Designing a minibinder against a hotdog fold thioesterase

The surface covered by the binder is a stretch of the target's β-sheet, with a helix on one side and a loop on the other. It is rich in glutamates, which lie among lysines and small hydrophobic patches.

Target sequence: MKTRLEEYKKIVETHQRHAPISELIDMRMTAIEKGQAIFELDVKNEFLNSINTMQGGVISIMADAAMGIAFGSVLDTDTKFSTIEFKINFFRPVTHGHLVAVGEVKYRGKKIGYTACEILNSENKLIANAVGTCIILR

The starting binder, 70 residues long: SEKTLAELLALLKKNWDKLTEVDKETVERLEKMLEAAAKNAGKSDDDEEAAKVVARVAFRFFPAILERIQ

A model of the two together, with the target as the first chain:
């Protein structure tokens, strides 16, 4: 694989999980283009909190993955990066169904990337959004 | 002039047999999301924001897929 984007496209093509965390929560990268990634999952009972709504931390895993992979897709394979921070807003409780997270690079400088994510349910309602900062380590 | 999403989708459908299976799945998923967004349009500010998100995603993926088959 010559680029991260080509590597990510292979993961989508072969229906693989991009990381062990995706296997744990049954999350899948379903589409990838330069600077934009789509992740999907089906809500499982194990994700629910004490009031039977999806735990915000699990939703946050989707957002973090979508933003991180989107940023990785604009980098060379051997360029290392890390998330410095992200903020997430939860707009709508989730109890069941299917979620789609769209991560996108909004700005890429020499050292700093700015990313965003929107998460939609099966009725195409916005359930959360996020923004984050990535840093290129080398 | 710039193509609309409907025009881009029509071109993808015209060239359907040239798409990879993954690209077909992506186009079908986005088409379904665009239809859902259109159904919800105008109901609330949240629905309009969701529609803008889906349109933006489609405007990234549809031209990219077309470019690699043409």

All structures here are modelled, and every effect on binding is a computational judgment of the modelled interface, not a measurement.

The binder uses its second and third helices. Helix 2 runs from the target's Val12 and Glu13 to the loop holding Glu123 and Asn124, while helix 3 crosses the sheet. Each variant is made from the running best, which is initially the starting design.

The Ala50→Gly + Arg60→Asn variant is predicted to be neither a stronger nor a weaker binder. The binder's Arg60 lies against the target's Gln36, forms a salt bridge with Glu104 and hydrogen-bonds to the Lys34 backbone. Asparagine keeps the Gln36 contact and hydrogen-bonds to Glu104, but loses Lys34. Gly50, like alanine, only grazes the target. Elsewhere on helix 3, Val53 gains the target's Leu120, while helix 2 loses contacts with Glu123 and Asn124. These shifts may cancel, and neither replacement is kept.

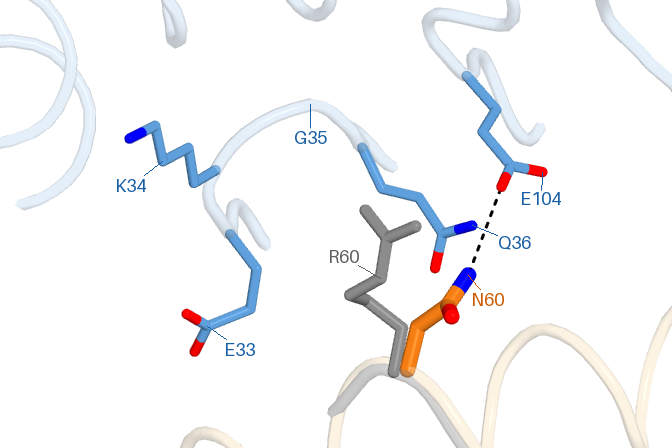
Arg60→Asn near the target's Lys34, Gln36 and Glu104, with the old side chain gray, the new one orange and target residues blue. Throughout, dashed lines are the polar contacts of just the one model drawn; some don't hold up in repeat predictions, and the text doesn't count them.

The computed outcome of Arg56→Leu + Arg68→His is a large loss of binding. Both arginines belong to helix 3, where Arg56 pairs with the target's Glu104 and Glu118, and Arg68 with Glu33. The variant cannot be placed reliably on the target, so its contacts are unknown. Removing positive charges that face an acidic surface is a plausible cause, but the two replacements cannot be separated here. Both are dropped.

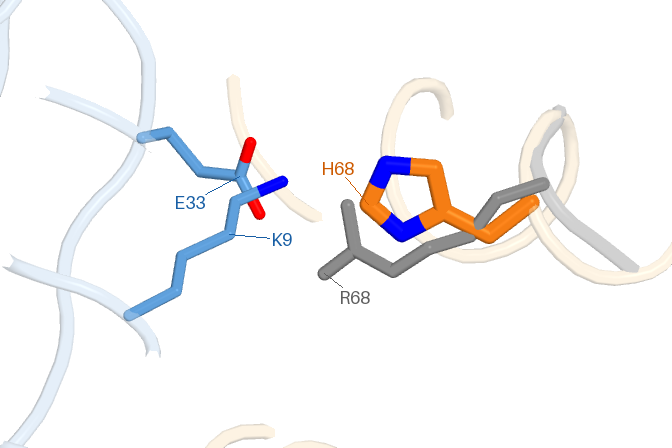
Arg68→His, overlaid on the earlier design's pose, with the target's Lys9 and Glu33.

Val22→Ser may leave the binder about as potent as the running best, according to the prediction. Valine, on helix 2, rests against Val12 and Glu13 of the target's helix, whereas the smaller, polar serine reaches only Glu13. The hydrophobic contact with Val12 apparently contributes little. The running best is unchanged.

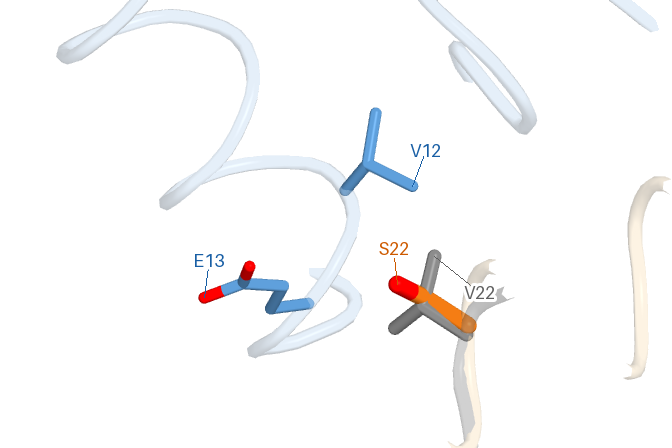
Val22→Ser beside the target's Val12 and Glu13.

Thr26→Leu + Arg29→His seems to diminish predicted affinity sharply. On helix 2, Thr26 brushes the target's Thr30 and Ala31, and Arg29 lies along Glu40 in a salt bridge. The variant has no dependable binding arrangement. Histidine is shorter than arginine and mostly uncharged, and leucine may crowd the strand, so either could be responsible. The pair is discarded.

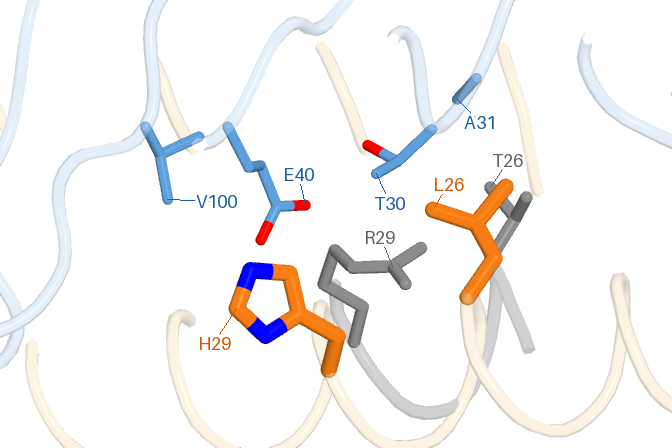
Thr26→Leu + Arg29→His with the target's Thr30, Ala31, Glu40 and Val100.

After Ala64→Leu, the binder is expected to bind far more loosely. Position 64, late in helix 3, touches the target's Glu33 with either side chain, and the only contact lost is between the binder's Val57 and the target's Gln36. That hardly explains so large an effect, though leucine may be too bulky for a spot this close to the target. Alanine stays.

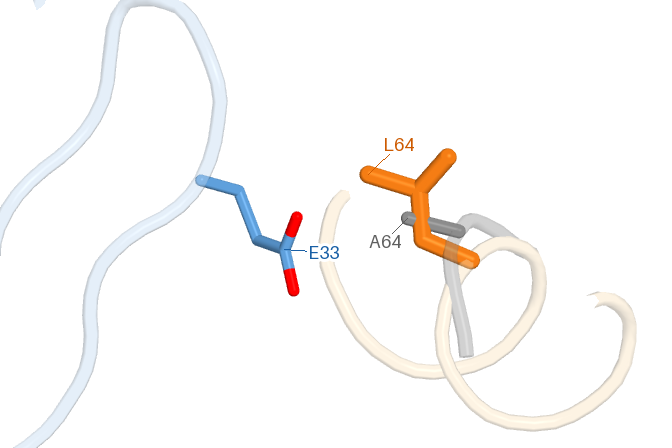
Ala64→Leu against the target's Glu33.

With Ala64→Pro, the binder is predicted to hold the target more tightly. Proline also sits against Glu33. Val57 again loses Gln36, so that loss is unlikely to explain the leucine result. Arg60 also loses its hydrogen bond to Lys34, and the binder's Asp23 comes near the like-charged Glu33. These contacts do not account for a gain. Proline is compact and restricts the backbone, so it may shape the end of the helix favorably without leucine's bulk. This variant becomes the running best.

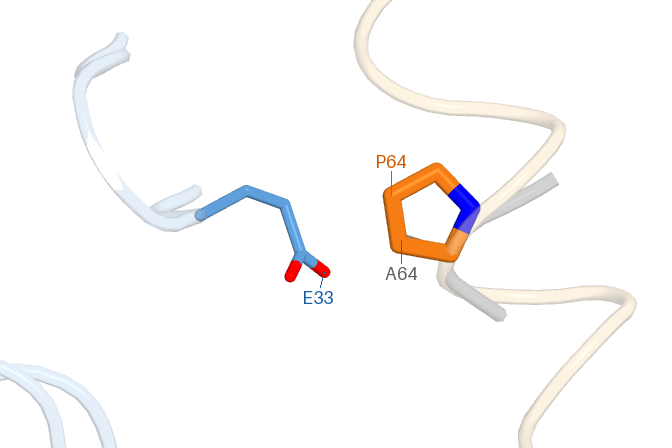
Ala64→Pro against the target's Glu33.

The Arg60→His variant, built on the Pro64 design, is modelled as binding with about the same strength. Histidine still lies against the target's Gln36 and offers Glu104 a hydrogen bond in place of the salt bridge. A full positive charge seems unnecessary here. The replacement is not carried forward.

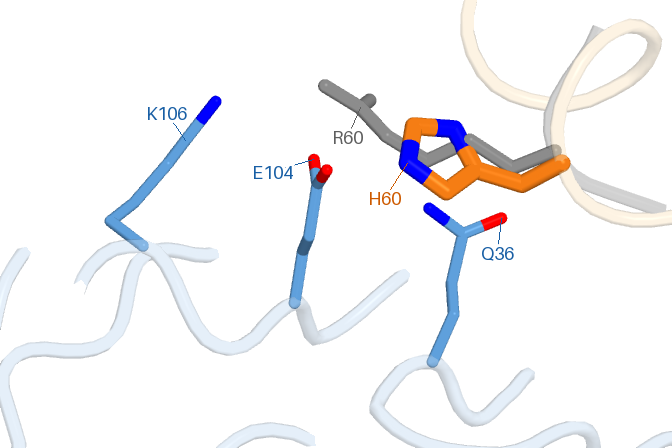
Arg60→His with the target's Gln36, Glu104 and Lys106.

The predicted outcome of Arg68→Glu is a steep loss of binding. Arginine pairs with the target's Glu33 while sitting near the positive Lys9. Glutamate reverses this, pairing with Lys9 and facing the negative Glu33. Each version has an attraction and a repulsion, yet they are not equivalent, which suggests that Glu33 is the partner that matters. Arginine is retained.

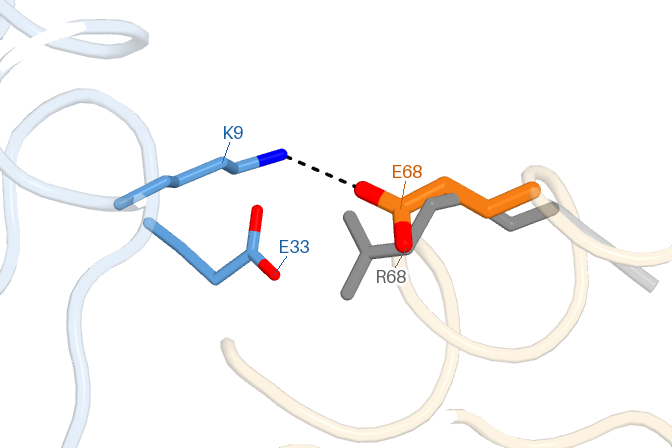
Arg68→Glu with the target's Lys9 and Glu33.

Arg60→Ser may render the binder equally potent, as modelled. Serine hydrogen-bonds to the target's Gln36 and gives up Glu104 altogether. Even a hydrogen bond from this position to Glu104 therefore looks dispensable. With nothing gained, Arg60 remains.

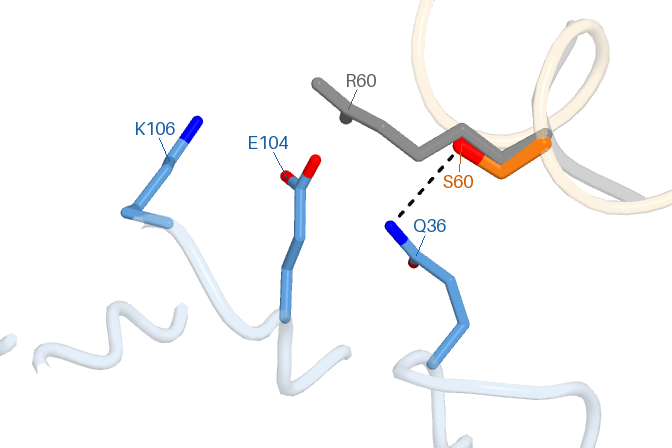
Arg60→Ser with the target's Gln36, Glu104 and Lys106.

Asp47→Trp seems to diminish computed affinity greatly. Aspartate, early in helix 3, forms a salt bridge with Lys125 in the target's loop. Tryptophan spreads over Glu123, Asn124 and Lys125, while the binder's Ala36 loses touch with Asn124. On this polar loop, a broad aromatic contact is probably a poor exchange for a matched charge. The variant is set aside.

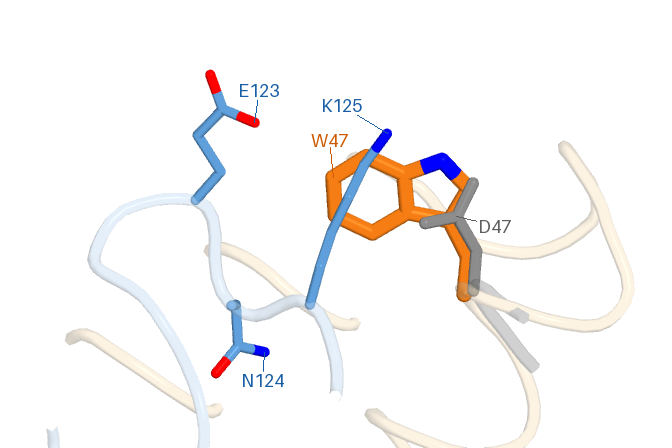
Asp47→Trp at the target's Glu123, Asn124 and Lys125.

After Phe61→Ile, the binder is predicted to bind much more weakly. The phenylalanine ring on helix 3 nestles among the target's Ala31, Ile32, Glu33, Gln36 and Ile38. With isoleucine, the model finds no convincing placement for the binder. Both side chains are hydrophobic, so the size and flat shape of the ring are probably what this patch needs. Phenylalanine is kept.

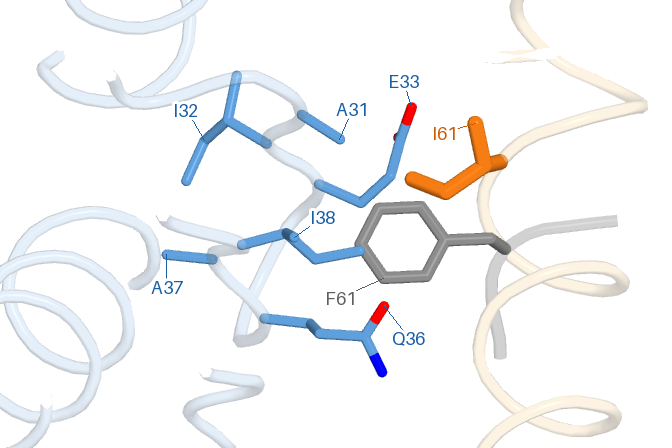
Phe61→Ile with the target's Ala31, Ile32, Glu33, Gln36 and Ile38.

With Arg56→Val, the modelled grip on the target is far looser. Arginine reaches both Glu104 and Glu118 on the target, despite the nearby positive Lys106. The short, uncharged valine makes no consistent contact. This single replacement suggests that the salt bridges matter, and that losing them could have contributed to the earlier result with leucine. Arg56 stays.

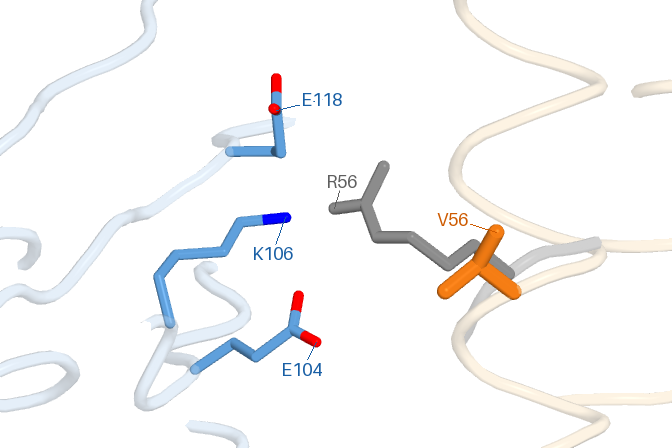
Arg56→Val with the target's Glu104, Lys106 and Glu118.

The Arg68→Lys variant is predicted to be a much weaker binder. Lysine preserves the charge but keeps no stable contact with the target, so the salt bridge to Glu33 disappears. The binder's Asp23 also moves away from Glu33, a relief that evidently does not compensate. Arginine's longer reach and flat guanidinium group, which can donate paired hydrogen bonds to a carboxylate, may be what counts. Lysine is not adopted.

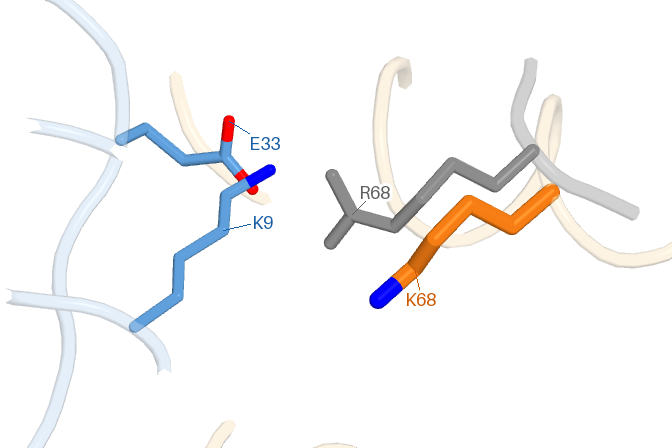
Arg68→Lys with the target's Lys9 and Glu33.

The expected outcome of Val53→Ile is no real change in binding. Valine, midway along helix 3, touches the target's Glu118, and the longer isoleucine also reaches Leu126. Meanwhile the binder's Ala36 loses Asn124, which may offset the added hydrophobic contact. The running best keeps valine.

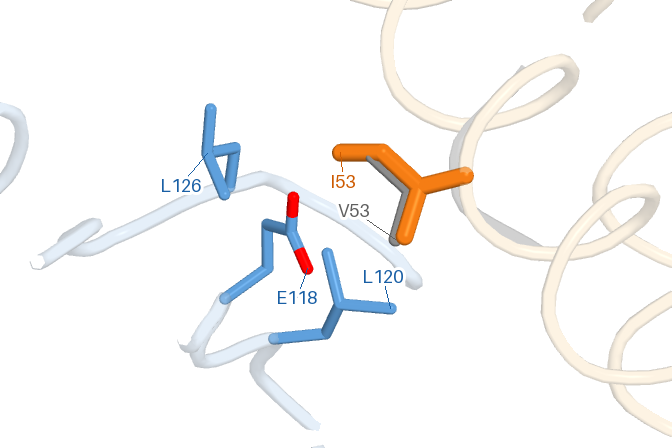
Val53→Ile with the target's Glu118, Leu120 and Leu126.

Ala36→Thr + Ala50→Gly may make the binder more potent, by the prediction. On helix 2, threonine extends alanine's contact with the target's Asn124 to Glu123. On helix 3, Gly50 still skims Leu120 and Asn124 but no longer Leu126. The binder's Arg29 gains the target's Thr30, Val53 gains Leu120, and Val54 gains Asn124. Threonine may fill space beside the loop while glycine lets helix 3 settle closer, and the Val53 contact does appear in both Gly50 variants. Neither replacement is tested alone, however, so the credit goes to the pair. This variant becomes the running best.

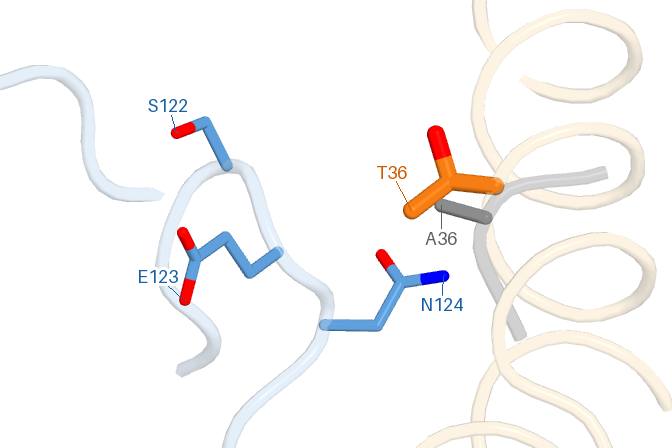
Ala36→Thr beside the target's Ser122, Glu123 and Asn124.

Leu8→Lys + Val22→Leu seems to leave predicted affinity intact. Position 8, on helix 1, has no lasting contact with the target as either residue. Leu22 keeps the target's Val12 and trades Glu13 for Lys9, which fits the tolerance seen with serine. Neither replacement is taken up.

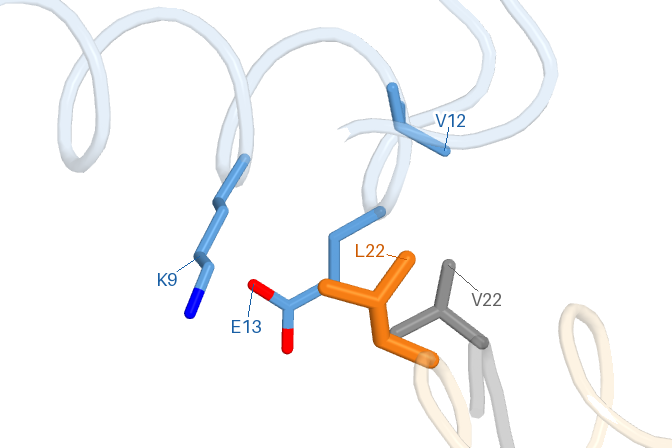
Val22→Leu with the target's Lys9, Val12 and Glu13.

The best design overall carries Ala36→Thr + Ala50→Gly + Ala64→Pro. It is predicted to bind far better than the starting design, and its interface is modelled with confidence.

Final sequence: SEKTLAELLALLKKNWDKLTEVDKETVERLEKMLETAAKNAGKSDDDEEGAKVVARVAFRFFPPILERIQ

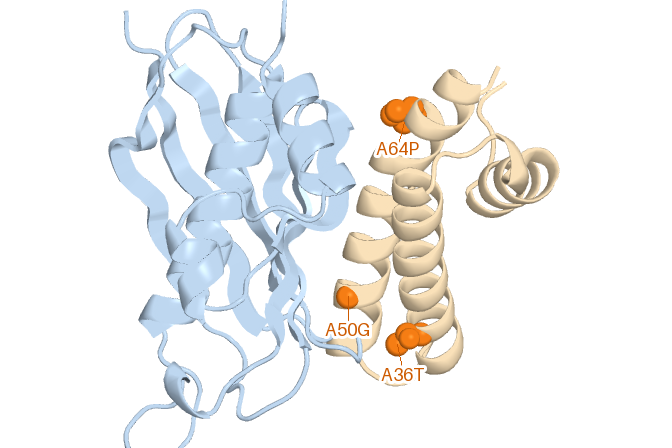
The final complex, with the target pale blue, the binder pale orange and the side chains that differ from the start shown as orange spheres.

The predictions favor a binder with an aromatic anchor and well-placed charges. Phe61 covers the target's patch around Ala31 and Ile38. Arg56 meets Glu118, Arg68 meets Glu33, and Asp47 meets Lys125. Arg29, facing Glu40, is also worth preserving, although it is only replaced together with Thr26. Compact residues are favored where the binder approaches closely: proline at 64, and threonine at 36 together with glycine at 50. Binder positions 22 and 60 accept varied side chains, and 53 takes valine or isoleucine.

The predictions argue against leucine at 64, tryptophan at 47, isoleucine in place of the ring at 61, and a short hydrophobic residue at 56. At 68, they disfavor both reversing the charge and keeping it with lysine.